Mutating an antibody Fv against a HypC/HybG/HupF family chaperone

The binder covers a surface of short strands and loops, where small nonpolar side chains lie among charged and polar ones. This surface belongs to a HypC/HybG/HupF family hydrogenase formation chaperone from a Chloroflexota bacterium.

Target: MCLVLPSRVVALGDNQVEVELADGQRAVVDATLKPDLSVGDYVLVDRGIVVDSIAADEAQVILSMYREIGELLEAEDARA

Starting Fv: VH: EVQLQESGTELVKPGASVKISCKASGYTFTKYEMHWVKQRPEQGLEWIGYINPRNGRTKYNEKFKVKATLTADQSSSTAYMQLNSLTSEDSAVYFCKRIYNIDNGFDYWGQGTTLTVSS VL: DIELTQSPSSLSASLGGKVTITCKASQDVQKLLGWYQHKPGKGPRLLIHYTDDLEPGIPSRFRGSGSGRDYSFSISNLEGGDIATYYCLQEDGLYTFGGGTKLEIK

This is the structural model for those sequences.
Amino acid sequence: MCLVLPSRVVALGDNQVEVELADGQRAVVDATLKPDLSVGDYVLVDRGIVVDSIAADEAQVILSMYREIGELLEAEDARA
Amino acid sequence: EVQLQESGTELVKPGASVKISCKASGYTFTKYEMHWVKQRPEQGLEWIGYINPRNGRTKYNEKFKVKATLTADQSSSTAYMQLNSLTSEDSAVYFCKRIYNIDNGFDYWGQGTTLTVSS
Amino acid sequence: DIELTQSPSSLSASLGGKVTITCKASQDVQKLLGWYQHKPGKGPRLLIHYTDDLEPGIPSRFRGSGSGRDYSFSISNLEGGDIATYYCLQEDGLYTFGGGTKLEIK
Repeated sequence: MCLVLPSRVVALGDNQVEVELADGQRAVVDATLKPDLSVGDYVLVDRGIVVDSIAADEAQVILSMYREIGELLEAEDARA
Repeated sequence: EVQLQESGTELVKPGASVKISCKASGYTFTKYEMHWVKQRPEQGLEWIGYINPRNGRTKYNEKFKVKATLTADQSSSTAYMQLNSLTSEDSAVYFCKRIYNIDNGFDYWGQGTTLTVSS
Repeated sequence: DIELTQSPSSLSASLGGKVTITCKASQDVQKLLGWYQHKPGKGPRLLIHYTDDLEPGIPSRFRGSGSGRDYSFSISNLEGGDIATYYCLQEDGLYTFGGGTKLEIK
């Protein structure tokens, strides 16, 4: 299962964008394949390359699923 | 080295139209949105809208959707803003700006175009 | 459109002091908020991008913080050159400036 977490564009460059990853860390990634990105867009990044963009509502669904999985794992650890 | 050179000061009559230009140099014009900002002393700064010079796509503050029309000419690296049906409320300084650039680390502004609408 | 409520609208402080300006958004702007300095006769100058990222050349006495709808900007060790009007700007989807804060130093 390959759940690719959306990253959010926070700054633009010539052939790059800076994104915020789902864990809050930032990275500069290659955006050559998606030249029309704007600040606030959600993107899918594979090995340092923007491979697609997705709508904000789709990104929120994916991020909500990721958060729910993390909460379930934390609850399981707390029972130990 | 990034420069945004706006057209000169304009004095116009109410009801007319004006077209303000913003010539970009020192970067790849098609890679960045060009934004337009209105400044009045008592009202501060207002964002008008932007254009993507690569594909011509625009986005406007709802307040300015009828007032302003943004265009861009890739061959001259120049963005334009046309303001229609001018009134005294349109008297302001108008800036073009390029958004933040991770490669250069700067947010660049034109020098401003002063528009005066008077009878 | 997203509204930004910037407070206070004006403010007076002493050299060497500290001031804090706040900016409250009408909805969560996901840290896509910057701070600008605007002096008369000059174009606005970006100081802080993405809540707390200082632009190159901006001294660390300028600081931003916040999340969600609530953001703050502070200037420590105030200098005469800090006399200006300061604006927040949000960039989530659309772009909106705050109403501005005029800073005077006595």

Numbering is sequential along each chain. Binder residues are labelled heavy or light, and the rest belong to the target. The heavy chain meets the stretch from A11 to V17 and the loop from P35 to S38, while the light chain lies over R8, V10, E20 and R26. All structures and effects described here come from modelling, and none has been checked by experiment. Each mutant is built on and compared with the reference, the best design so far.

Mutant 1. Under light Y50W, interaction with the target is predicted to be disfavoured. The CDR-L2 tyrosine hydrogen-bonds to R8 and E20 while resting against V10 and R26. Tryptophan is bulkier and lacks the hydroxyl, so it may fit this partly charged site poorly, though the mutant yields no reliable pose to inspect.

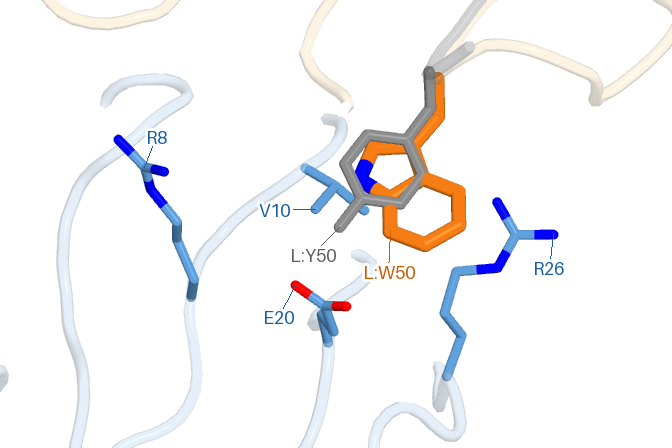
Light Y50W near R8, V10, E20 and R26, with the old side chain gray, the new one orange and target residues blue. Only one of the repeated predictions is pictured each time, with dashes for its possible hydrogen bonds; the text counts only contacts that most of the models share.

Mutant 2. With heavy I102L, computed affinity holds. This CDR-H3 isoleucine lies against A11, L12, G13, Q16, V17 and V28, and forms a backbone hydrogen bond with L12. Leucine keeps nearly all of this, trading V28 for E18, so a similar nonpolar side chain seems to serve equally well. The reference keeps isoleucine.

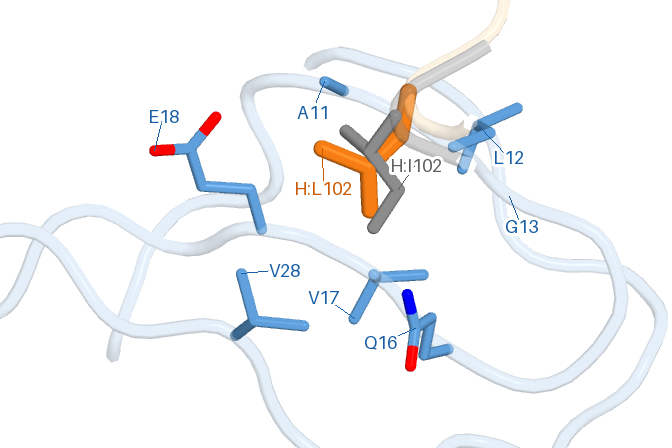
Heavy I102L with A11, L12, G13, Q16, V17, E18 and V28.

Mutant 3. Given heavy I102E, the Fv is expected to bind worse. The backbone bond to L12 survives, but the packing disappears, probably because a carboxylate suits neither the nonpolar patch nor the nearby acids. Heavy K31 gains a salt bridge to D14, while heavy Y32 loses its packing and a hydrogen bond there.

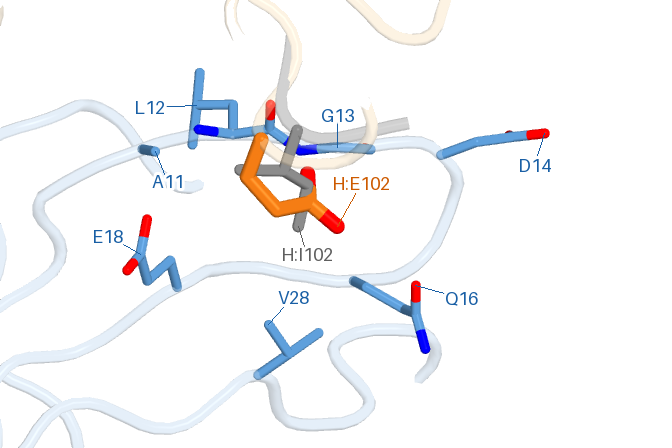
Heavy I102E with A11, L12, G13, D14, Q16, E18 and V28.

Mutant 4. For heavy R54G + light K31R, predicted binding deteriorates. In the reference, heavy R54 of CDR-H2 leans on P35 and forms a salt bridge with D36, and light K31 of CDR-L1 pairs with E20. Glycine removes a positive charge whereas arginine preserves one, making the heavy mutation the likelier culprit. However, neither is tested alone, and the mutant's pose is uncertain.

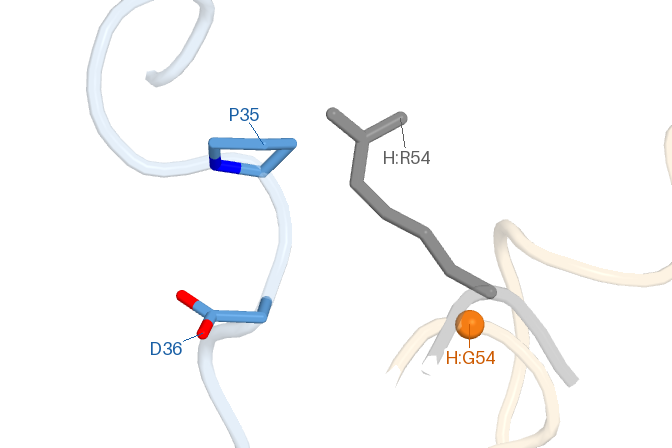
Heavy R54G beside P35 and D36.

Mutant 5. In a word, the prediction for light Y50S is worse. Serine retains a hydroxyl, but is probably too short to reach R8 and E20 or cover V10 and R26. Again no dependable pose emerges. Together with the tryptophan result, this suggests that the site favours tyrosine's combination of ring and distant hydroxyl.

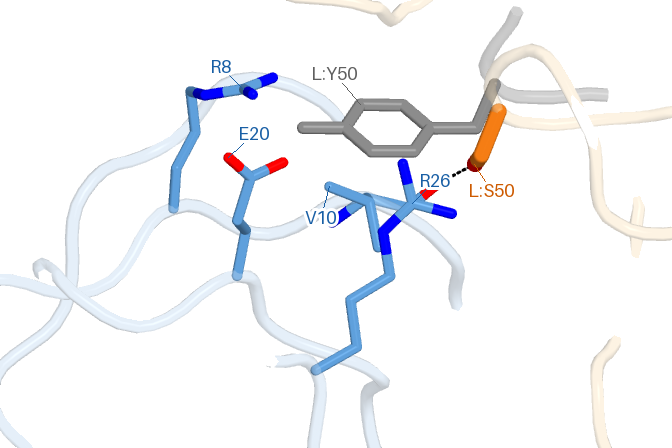
Light Y50S near R8, V10, E20 and R26.

Mutant 6. Heavy N52K is a predicted gain for binding. The CDR-H2 asparagine only hydrogen-bonds to D36. Lysine lies along D36, bonds to its backbone and also reaches the neighbouring S38 with a hydrogen bond. Extra length and a positive charge plausibly suit this acidic loop, although no salt bridge appears. This mutant becomes the reference.

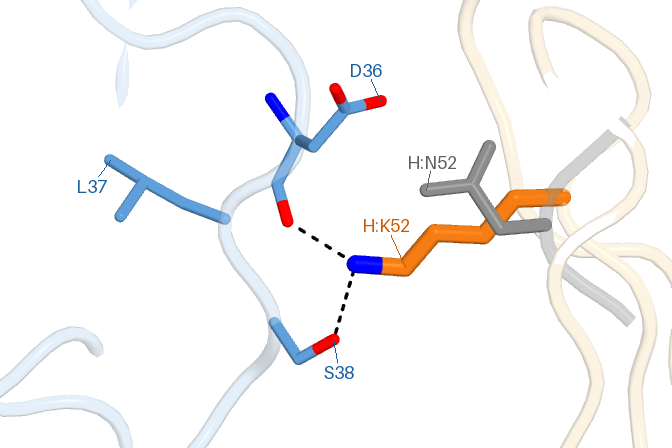
Heavy N52K beside D36, L37 and S38.

Mutant 7. Under heavy D103E, the modelled interaction is favoured. In the current reference, this CDR-H3 aspartate merely sits near the like charge of D14. Glutamate remains near that charge, but packs against G13 and D14 and hydrogen-bonds to Q16 and the D14 backbone. Heavy I99 also gains contact with L12, and heavy I102 with E18. Since the charge is unchanged, added reach probably explains the benefit. The new reference carries heavy N52K + D103E.

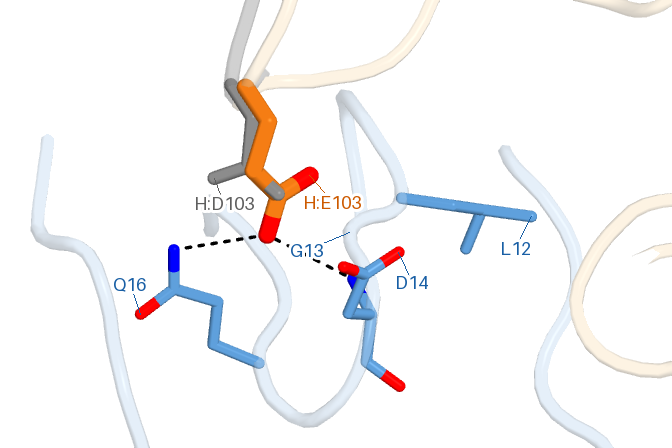
Heavy D103E with L12, G13, D14 and Q16.

Mutant 8. After heavy Y100Q, predicted affinity stays about level. The CDR-H3 tyrosine rests on A11, whereas glutamine only grazes L12. The ring's contact apparently contributes little, and the reference is unchanged.

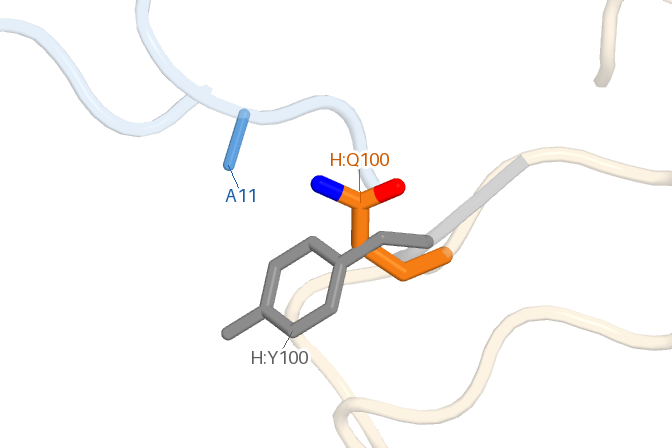
Heavy Y100Q beside A11.

Mutant 9. If the Fv receives heavy N101S + light Y95R, it is expected to bind much as before. Heavy N101 brushes L12, and serine brushes L12 and G13. In CDR-L3, tyrosine and arginine alike only skim V39. Both positions seem peripheral, and the pair is not kept.

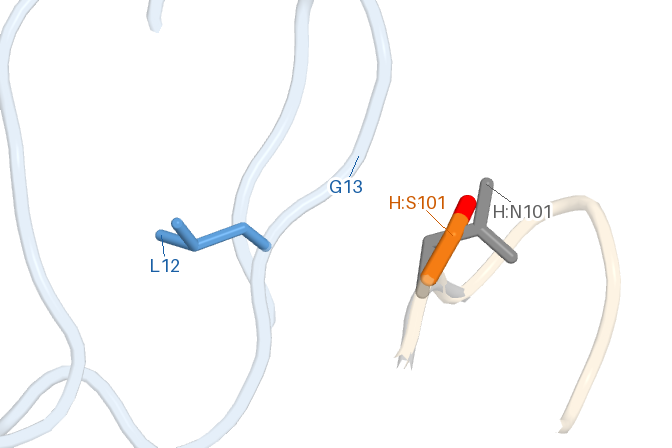
Heavy N101S near L12 and G13.

Mutant 10. For light Y95R alone, computed binding holds steady. Contact with V39 remains marginal. Elsewhere, light Q30 gains a hydrogen bond to Q60, and light K31 regains its starting salt bridge with E20. These additions bring no clear benefit, so the reference retains tyrosine.

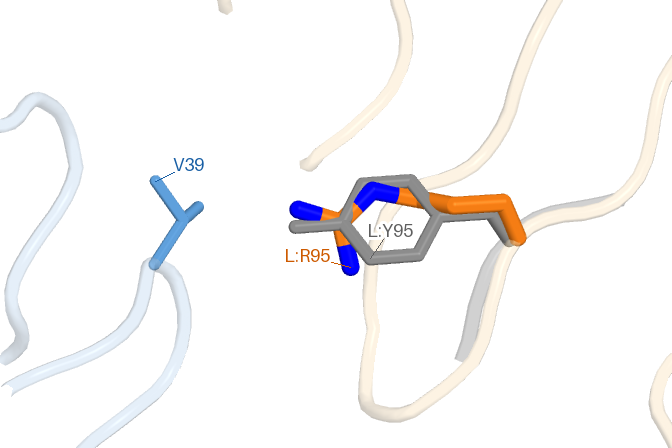
Light Y95R near V39.

Mutant 11. The prediction for heavy Y100L is best summed up as neutral. Like glutamine, leucine gives up A11 and makes only glancing contact with L12. Heavy I102 shifts from E18 to V28, and heavy E103 loses its bond to Q16. Position 100 appears to tolerate polar and nonpolar replacements alike, and the reference stands.

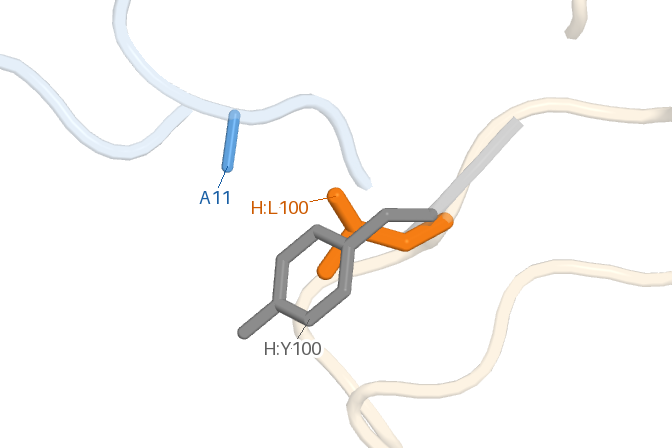
Heavy Y100L beside A11.

Mutant 12. Heavy E33S is a predicted loss for binding. The CDR-H1 glutamate hydrogen-bonds to S38, while serine makes no lasting contact with the target. Serine can form hydrogen bonds too, but presumably cannot span this gap.

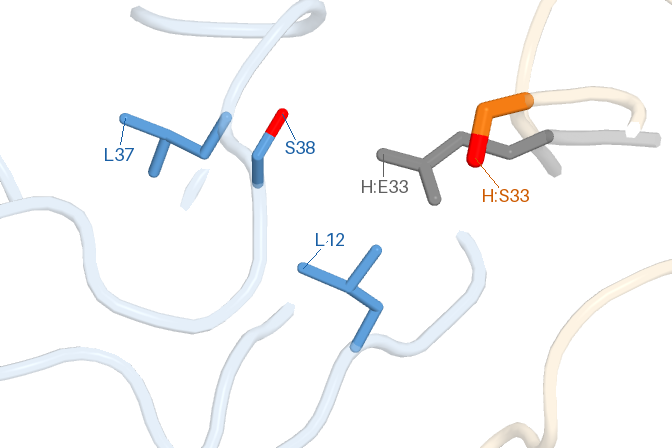
Heavy E33S with L12, L37 and S38.

Mutant 13. Under light L32I, the interaction is predicted to be strongly disfavoured. The CDR-L1 leucine nestles against R8, V10 and V39, and isoleucine loses V10. Heavy I102 picks up V28 and heavy E103 loses its bond to Q16, but both also happen in the neutral heavy Y100L mutant. Branching closer to the backbone may spoil a close fit here, although the contacts hardly account for so large a drop.

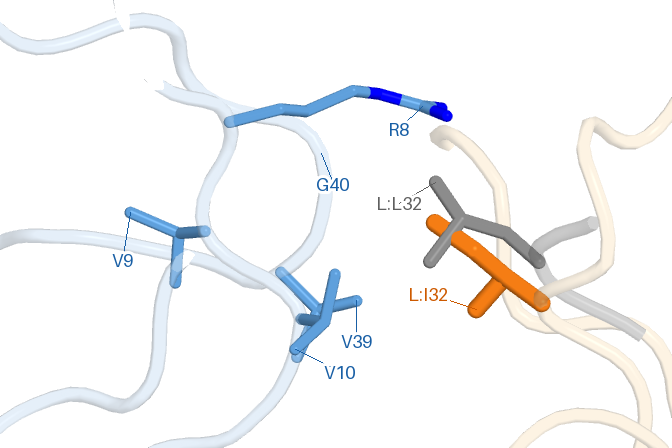
Light L32I with R8, V9, V10, V39 and G40.

Mutant 14. As a result of heavy I102T, modelled affinity decreases. Threonine keeps A11, L12 and the backbone bond, but no longer reaches G13, Q16, V17 or E18. Heavy E103 also loses its contacts with D14. With leucine tolerated and both glutamate and threonine worse, this position appears to need nonpolar bulk.

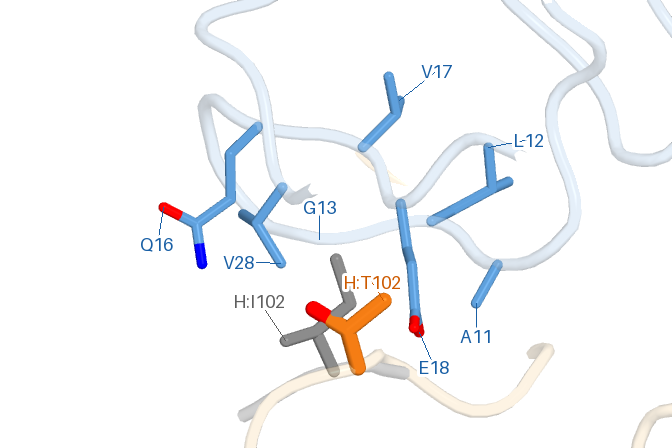
Heavy I102T with A11, L12, G13, Q16, V17, E18 and V28.

Mutant 15. Given heavy Y32L + F106T, the Fv is expected to bind better. The CDR-H1 tyrosine covers L12, G13 and D14 and hydrogen-bonds to D14, whereas leucine only brushes L12 and G13. Heavy K31 also loses its bond to the D14 backbone. Position 106, in CDR-H3, makes no sustained target contact with either side chain. The contacts therefore do not explain the gain. A change in loop shape is conceivable, but neither mutation can be credited alone. Both enter the reference.

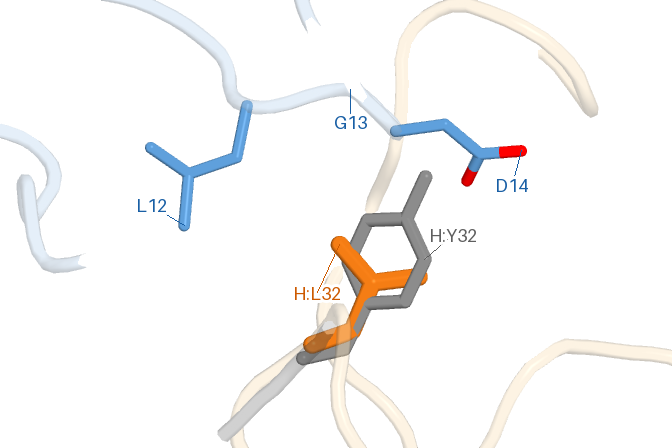
Heavy Y32L near L12, G13 and D14.

The best design overall carries heavy Y32L + N52K + D103E + F106T and an unchanged light chain. It is predicted to bind far better than the starting Fv, with moderate confidence in the modelled interface.

Final Fv: VH: EVQLQESGTELVKPGASVKISCKASGYTFTKLEMHWVKQRPEQGLEWIGYIKPRNGRTKYNEKFKVKATLTADQSSSTAYMQLNSLTSEDSAVYFCKRIYNIENGTDYWGQGTTLTVSS VL: DIELTQSPSSLSASLGGKVTITCKASQDVQKLLGWYQHKPGKGPRLLIHYTDDLEPGIPSRFRGSGSGRDYSFSISNLEGGDIATYYCLQEDGLYTFGGGTKLEIK

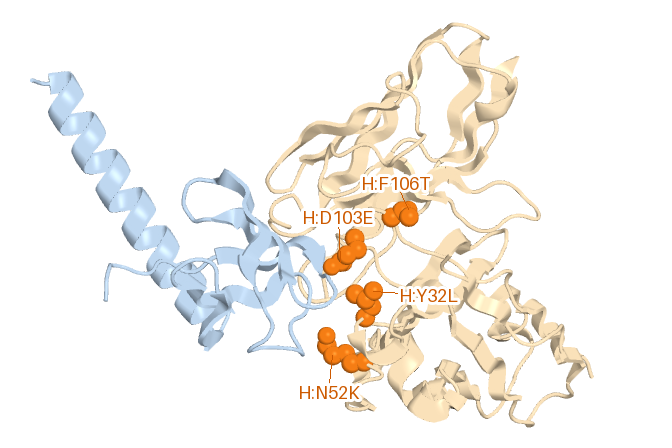
The final complex, with the target pale blue, the binder pale orange and side chains that differ from the start as orange spheres.

On this target, the predictions favour a sizeable aliphatic residue, isoleucine or leucine, at heavy 102, lying over A11, L12 and V17. They favour leucine at light 32, against R8, V10 and V39, and tyrosine at light 50, covering V10 and R26 and bonding to E20.

Around this packing, they favour polar side chains with enough reach: glutamate at heavy 33 and lysine at heavy 52 for the loop around S38, and glutamate at heavy 103 for Q16 and the D14 backbone. Heavy R54 and light K31, facing D36 and E20, are best retained on evidence that covers them only as a pair. Likewise, heavy L32 and T106 are supported only together. Heavy 100 and 101 and light 95 appear tolerant, with no gain from the replacements tried.

The predictions argue against charged or small polar residues at heavy 102, a shortened side chain at heavy 33, and tryptophan or serine at light 50. Above all, they argue against isoleucine at light 32, however conservative that mutation looks.